# A minibinder interface on a Penicillium EthD domain

A tryptophan in one of the target's helices hydrogen-bonds to the backbone of the starting binder's last residue, whose side chain reaches the neighboring strands. The target is an EthD domain-containing protein from Penicillium, and the minibinder has 71 residues.

Target sequence: MPEAKKLVRVTVVLYRNPALTEDEFHRYWSEVHGPLVRGWLARHGIVKYTQNHTPSKLRQIMSQMNWQNDAVNFDDADGTGEVWMESLESFGAATKDPYYIEKVVPDEKYLLDVSRIRMSIGYEEHHVEEGMVRES

Starting binder: DEDEEMLEGLSPEEQERILKYFEKNESPELRERRYAPYREFREKYGDLSDIKNMTDEEAVEKYGEDLHVPF

Co-folded model of the target and the binder:
Amino acid sequence: MPEAKKLVRVTVVLYRNPALTEDEFHRYWSEVHGPLVRGWLARHGIVKYTQNHTPSKLRQIMSQMNWQNDAVNFDDADGTGEVWMESLESFGAATKDPYYIEKVVPDEKYLLDVSRIRMSIGYEEHHVEEGMVRES
Amino acid sequence: DEDEEMLEGLSPEEQERILKYFEKNESPELRERRYAPYREFREKYGDLSDIKNMTDEEAVEKYGEDLHVPF
Repeated sequence: MPEAKKLVRVTVVLYRNPALTEDEFHRYWSEVHGPLVRGWLARHGIVKYTQNHTPSKLRQIMSQMNWQNDAVNFDDADGTGEVWMESLESFGAATKDPYYIEKVVPDEKYLLDVSRIRMSIGYEEHHVEEGMVRES
Repeated sequence: DEDEEMLEGLSPEEQERILKYFEKNESPELRERRYAPYREFREKYGDLSDIKNMTDEEAVEKYGEDLHVPF
């Protein structure tokens, strides 16, 4: 991306619906929910969408790394979804599309504990990228 | 058909992949859990034609409870 272009990044912290196992959540999110939403996101100007899968097994591996003062507290989120856009107008436009209300929201209620969703909005500064120090 | 309705708007290739996912991974119990929110949504908000006739203010007032926006 051009260094002068600053994208808005929205991060959503996700907790699985307790009726699902971890394996069921991660497979469905990747193989069903992702495909269900990515076309809708793209047609409303989302320039990047990622799923960050954070299963408990990865947290277990990190906790076994003998951290000396140790109270590294891992969030028990099952994942984070992230989208990048040039303007929050894209976010607003996406949520006004009937596709969101008709197809996405019901699928979210199956996949997620919607009462635990947390959201943050920000921008990125890239200080190291592809292994190279970046200076603005 | 509930699968056909859910997947409406996706490419034929994407629909085929998701349908194979359901065949491989979904018990009847999980299938019912997946479609329950779709049925509840239709009952709560009515016919899709009502949505098309609403102003933005009416839609926000009616749907605001369900606007969570996760991905």

Structures and changes in binding are all computed, with nothing measured. Each variant is compared with the parent sequence, the best design up to that point. Target residues are labeled as such; all others are the binder's.

## Contact faces of binder helices 2 and 3

Once Y21F is made, the predicted interaction is preserved. The helix 2 ring still lies against target R27, Y28, E31 and V32 but loses its hydrogen bond to the target Y28 backbone, suggesting that the hydroxyl is dispensable. The parent sequence stays.

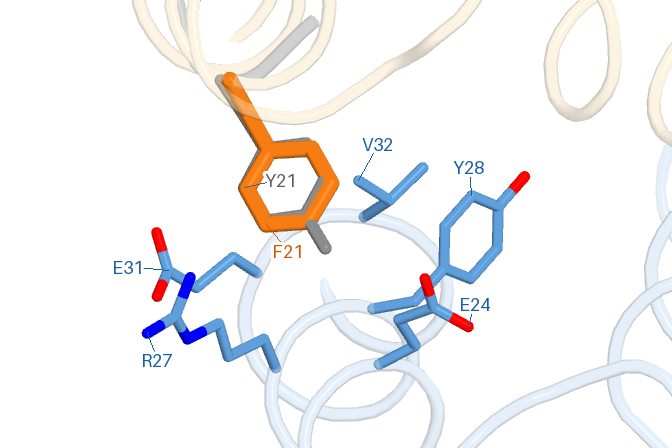
Y21F beside target R27, Y28, E31 and V32; close-ups show the old side chain gray, the new one orange and target residues blue. The close-ups each come from a single predicted structure, whose polar contacts are dashed; only those that persist from model to model count as bonds in the text.

F22W+F41I+D56Y is predicted to bind on par with the parent sequence and is not kept. Position 22 still meets target V32. In helix 3, I41 adds target V105 to the old contacts with target I101 and P106, while Y56 reaches target G92. Offsetting effects are possible.

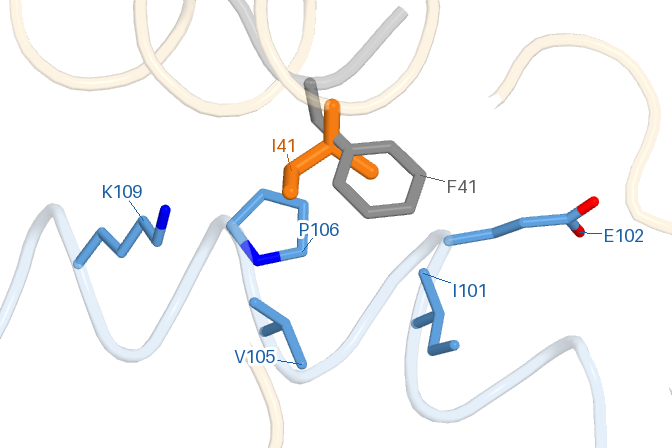
F41I with target I101, V105 and P106.

The computed affinity of F22W alone comes out behind, and it is dropped. Both rings touch target V32, so the contacts do not explain the loss. The previous variant's other substitutions may have masked it.

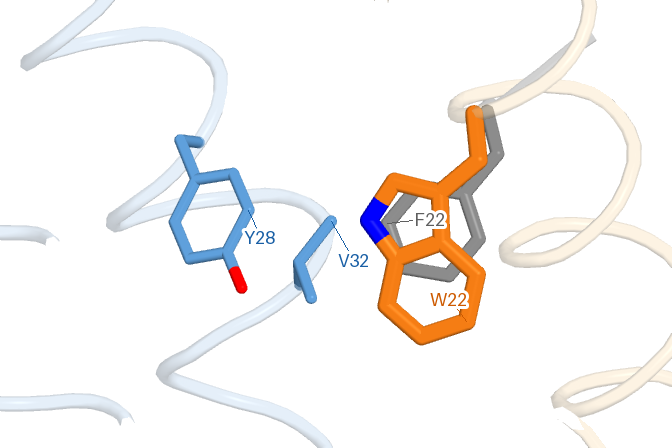
F22W with target Y28 and V32.

Next is N25H+Y38R+L48V, which enhances predicted binding and becomes the parent sequence. H25 hydrogen-bonds to target R27, which the asparagine only grazed. R38 trades the tyrosine's contacts with target K103 for a salt bridge to target D107, and V48 adds target I101 alongside target E102. Any of these could contribute.

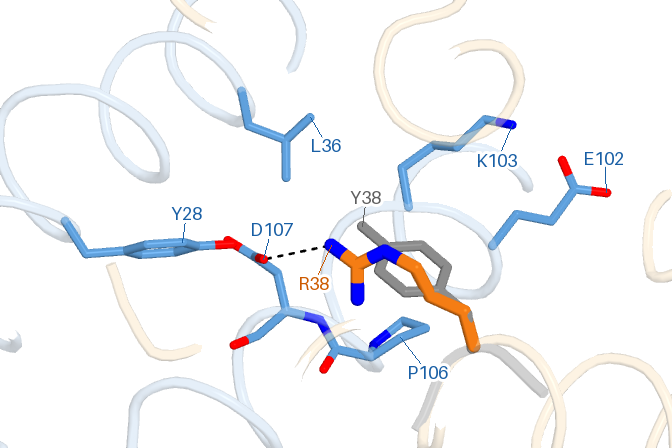
Y38R with target K103, P106 and D107.

The modelled effect of I18R+F22A+L67F is strongly detrimental, so it is discarded. R18 still touches target V32, but A22 does not, and M6 and L10 leave target L36. In the C-terminal tail, F67 keeps the leucine's contacts with target Y100 and I101. Poorer nonpolar cover of target V32 and L36 is a plausible cause.

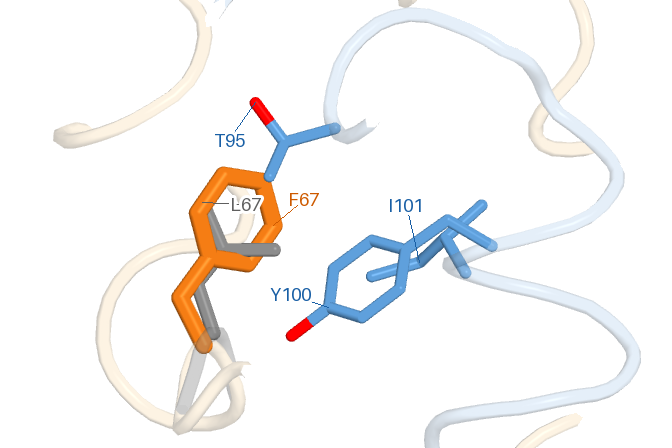
L67F with target T95, Y100 and I101.

With R38L+I51E+D66E, the predicted interaction is undermined and the parent sequence stands. L38 cannot form the salt bridge to target D107, and E51 loses the isoleucine's packing against target K96, P98 and I101. E66 retains the pairing with target K109, making the other substitutions likelier causes.

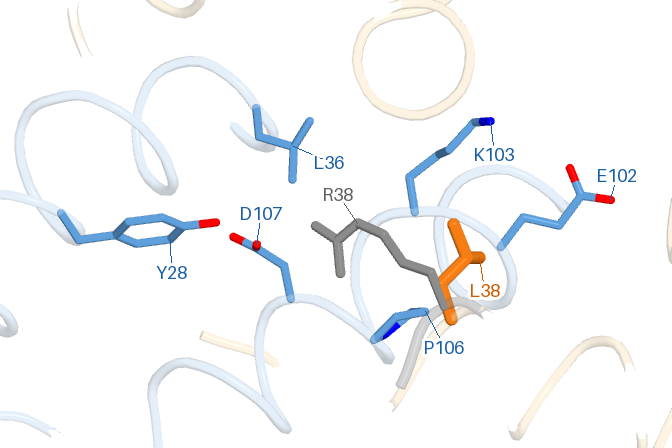
R38L with target P106 and D107.

## The strand pocket and flanking helices

F71L likely binds about as tightly as the parent sequence and is not adopted. The terminal leucine loses target F91 but still sits against target V12, L41, Y49 and V83, with its backbone bonded to target W29. This pocket apparently accepts an aliphatic group as well as a ring.

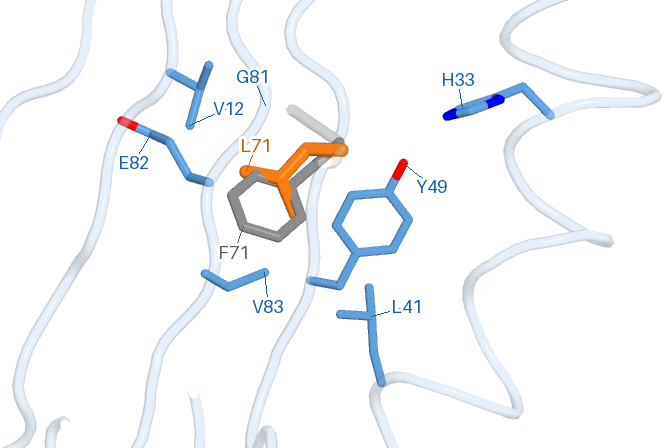
F71L among target V12, L41, Y49 and V83.

The predicted affinity of Y21F+K52E+V60A comes out even, leaving the parent sequence in place. F21 again keeps its packing without the hydrogen bond. E52 rests on target P98, which the lysine only brushed, and position 60 has no steady contact before or after.

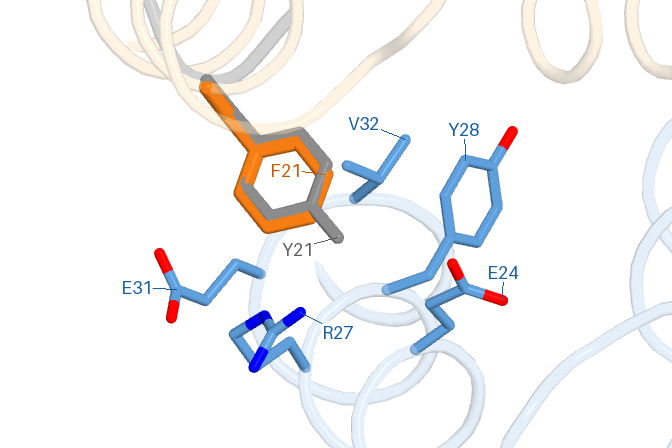
Y21F with target R27, Y28, E31 and V32.

Here F41I is examined alone. It improves predicted binding and is carried forward. The phenylalanine touched target V105 and P106; the isoleucine touches target I101 and P106, and its branched shape may fit this nonpolar patch better. R38 loses its salt bridge to target D107, so that pair seems inessential.

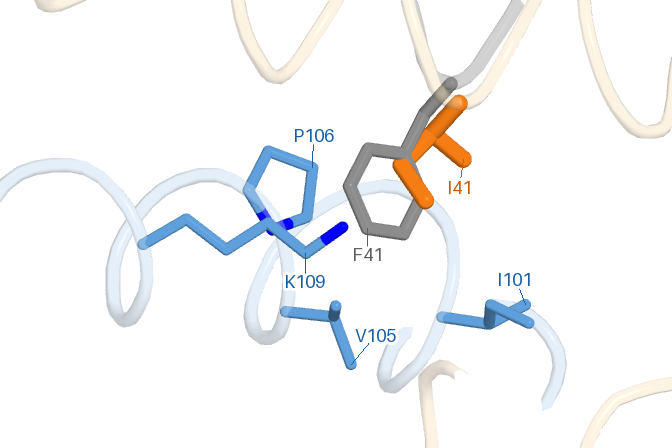
F41I with target I101, V105, P106 and K109.

Y21Q+H25E+P70V has a strongly unfavorable computed effect and is rejected. Q21 gives up all the ring's steady contacts, although E25 forms a salt bridge with target R27. V70 lies against target E108, L112 and I117, whereas proline met target F91 and Y100. The binder shifts, pulling M6 and L10 off target L36, perhaps because the ring at 21 was an anchor.

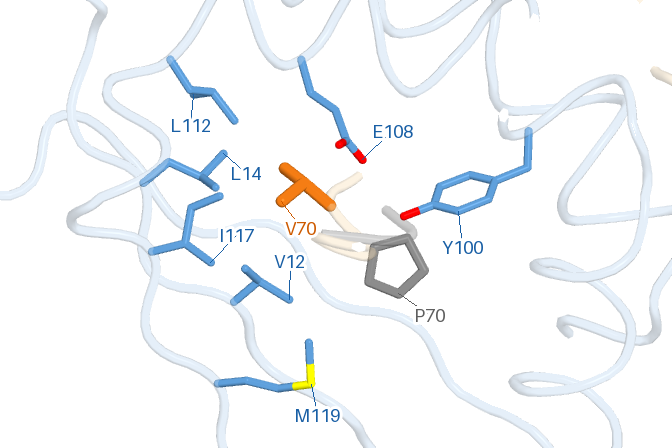
P70V with target Y100, E108, L112 and I117.

Once Y21F+L67M+P70A is made, the modelled interaction is strengthened, giving a new parent sequence. F21 keeps the ring contacts, and M67 meets target Y100 as leucine did. A70 leaves target F91 and Y100 for target E108 and I117, with a backbone hydrogen bond to that glutamate. Unlike proline, alanine has an amide hydrogen to donate, though V70 made such a bond in a much poorer variant. Y21F was neutral earlier, hinting that the tail substitutions matter more.

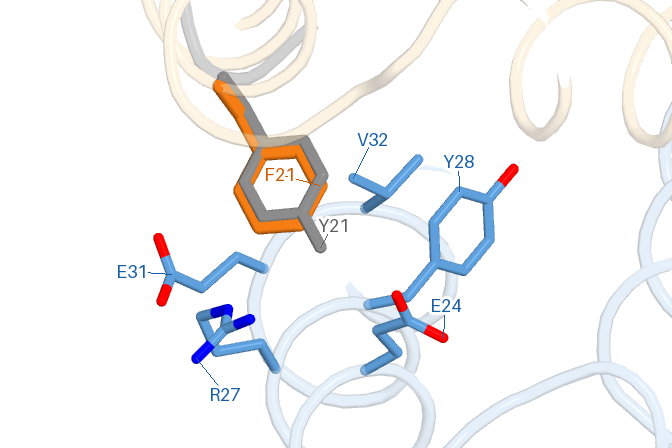
Y21F against target R27, Y28, E31 and V32.

## The rim around target I101, R38 and K103

Y63F is expected to bind on par with the parent sequence, which is retained. Either ring in helix 5 rests against target I101, a nonpolar contact with no evident need for a hydroxyl.

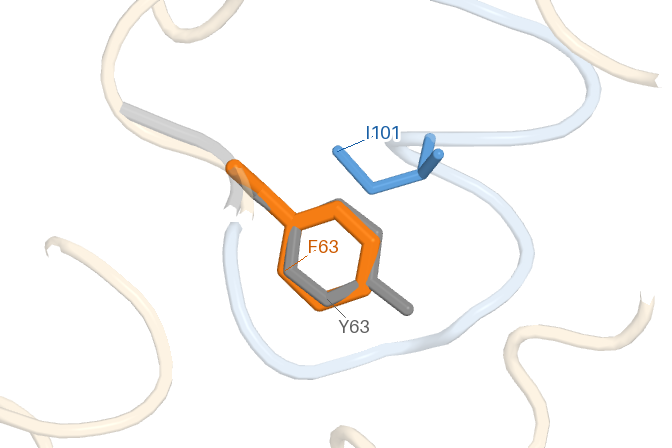
Y63F beside target I101.

The computed affinity of E14Q+I18L+F22Y falls far behind, and it is discarded. Neutral Q14 loses the salt bridge to target R38. L18 and Y22 still touch target V32, with L18 adding target P35, but M6 leaves target L36. The lost charge pair or altered helix 2 packing could be responsible.

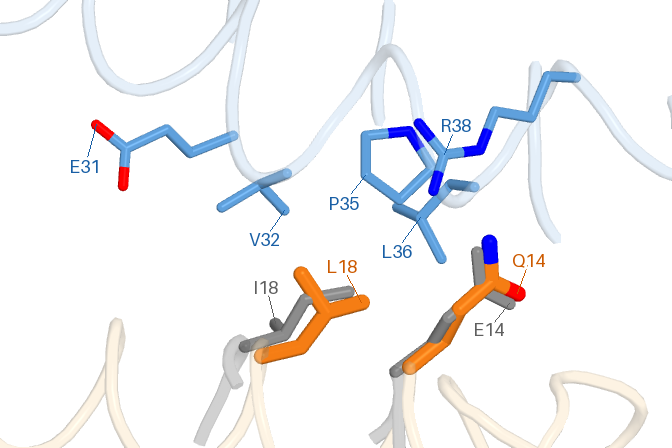
I18L and E14Q with target V32, P35 and R38.

Next comes E8Q, which leaves predicted binding essentially unaffected and is not kept. The loop glutamate formed a salt bridge with target K103, while glutamine only skims target Y99 and K103. That charge pair seems to add little.

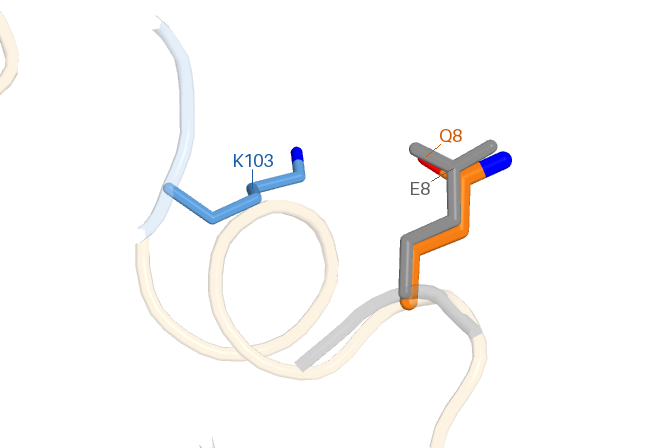
E8Q beside target K103.

## The binder's tail and the helices near target Y100 and Y110

The predicted effect of E26Y+D66W+V69Y is detrimental, so it is dropped. Y26 makes no steady contact, where glutamate only grazed target Y110. W66 exchanges the salt bridge to target K109 for packing on target V105. Y69 keeps its backbone bond to target Y100 but packs on target M119 in place of that tyrosine. I41 also loses target I101 and K109, suggesting that the added bulk disturbs nearby packing.

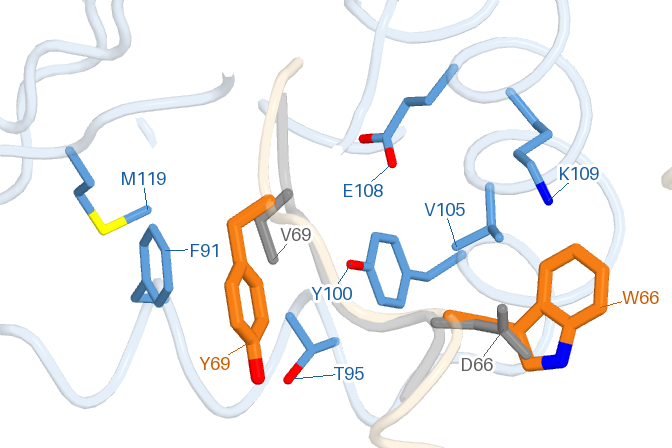
V69Y and D66W with target F91, Y100, V105, K109 and M119.

With F21Y+H25P+M67R, the predicted interaction is badly undermined, and the parent sequence stands. No reliable bound arrangement emerges, so new contacts are unknown. Tyrosine was tolerated at 21 before. Likelier causes are proline disrupting helix 2 where H25 met target R27, or a charge replacing methionine against target Y100.

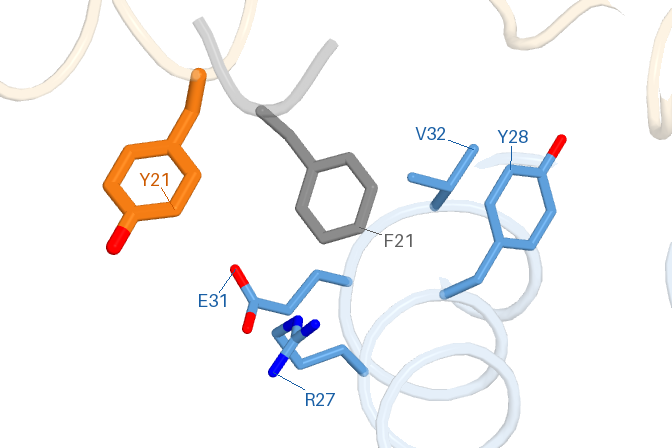
F21Y laid onto the earlier design's pose, with target R27, Y28, E31 and V32.

R34Y+M67Y+V69K likely binds far more loosely and is rejected. Its placement on the target is also uncertain. In the parent sequence, R34 lies against target Y28 and Y110, M67 against target Y100, and V69 against target F91, T95 and Y100. Burying lysine in that last, largely nonpolar site could be costly, but its effect is not isolated.

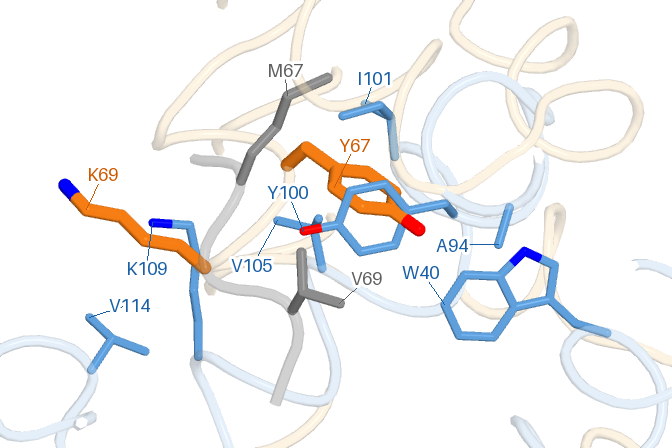
V69K and M67Y laid onto the earlier design's pose, with target Y100, I101, V105 and K109.

The modelled affinity of R33V comes out even, and it is not adopted. Valine keeps the arginine's contact with target Y110 but loses target A19. Nearby L30 gains target L20 and Y110, which may compensate.

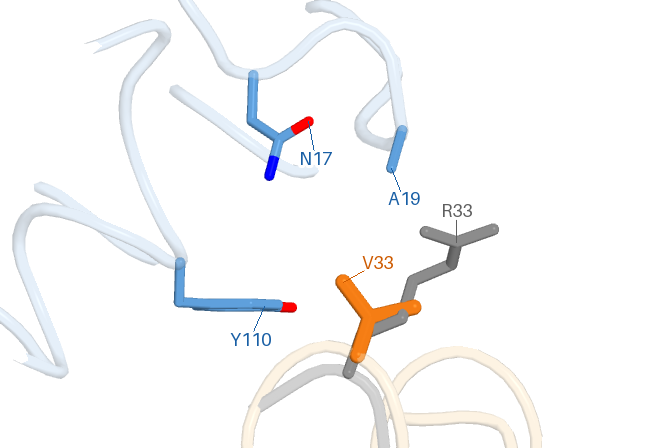
R33V with target N17, A19 and Y110.

Here P37L+I41W+A70N is examined. It sharply diminishes predicted binding and is discarded. L37 loses proline's contact with target P106. W41 keeps the isoleucine's partners and adds a hydrogen bond to the target I101 backbone. N70 leaves target E108 and I117 and scarcely reaches target M119. Larger side chains may be unseating both helix 3 and the tail.

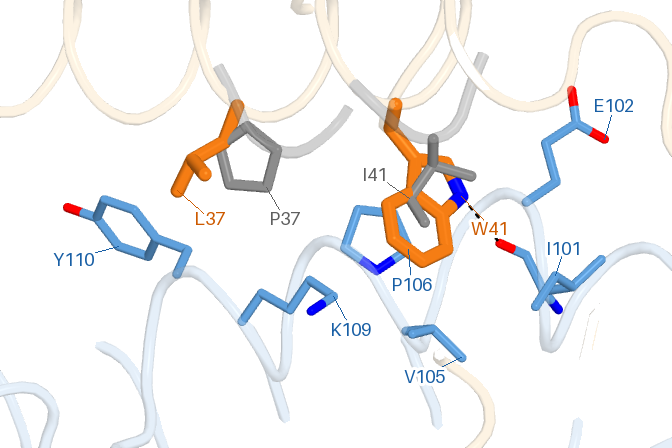
I41W and P37L with target I101, V105, P106, K109 and Y110.

## The whole interface

The best design carries Y21F+N25H+Y38R+F41I+L48V+L67M+P70A. Its interface is confidently modelled, and its predicted binding is far better than that of the starting binder.

Final binder: DEDEEMLEGLSPEEQERILKFFEKHESPELRERRYAPRREIREKYGDVSDIKNMTDEEAVEKYGEDMHVAF

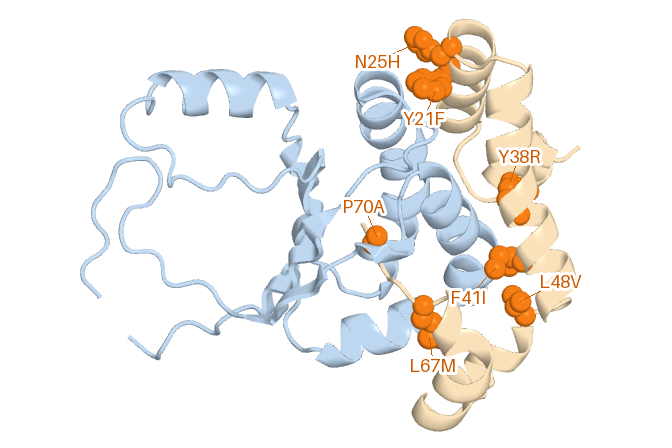
The final complex, with the target pale blue, the binder pale orange and side chains that differ from the start as orange spheres.

The predictions favor nonpolar contact across three regions. Around target Y28 and V32, they favor phenylalanine or tyrosine at 21, supported by I18 and F22, with M6 and L10 covering target L36. Along target I101 to K109, they favor isoleucine over phenylalanine at 41, the only gain traced to a single substitution. In the tail, they favor M67 and V69 against target Y100, a small A70 beside target E108, and phenylalanine or leucine at 71 in the strand pocket.

Among polar residues, H25 near target R27, R38 near target P106, E14 opposite target R38 and D66 opposite target K109 are worth keeping, though none is tested alone. The charges at 8 and 33 and the hydroxyls at 21 and 63 appear optional.

The predictions disfavor tryptophan at 22 on its own. Combined variants also caution against proline at 25, losing the ring at 21, charges at 18, 51, 67 or 69, and extra bulk at 37, 41, 66, 69 or 70.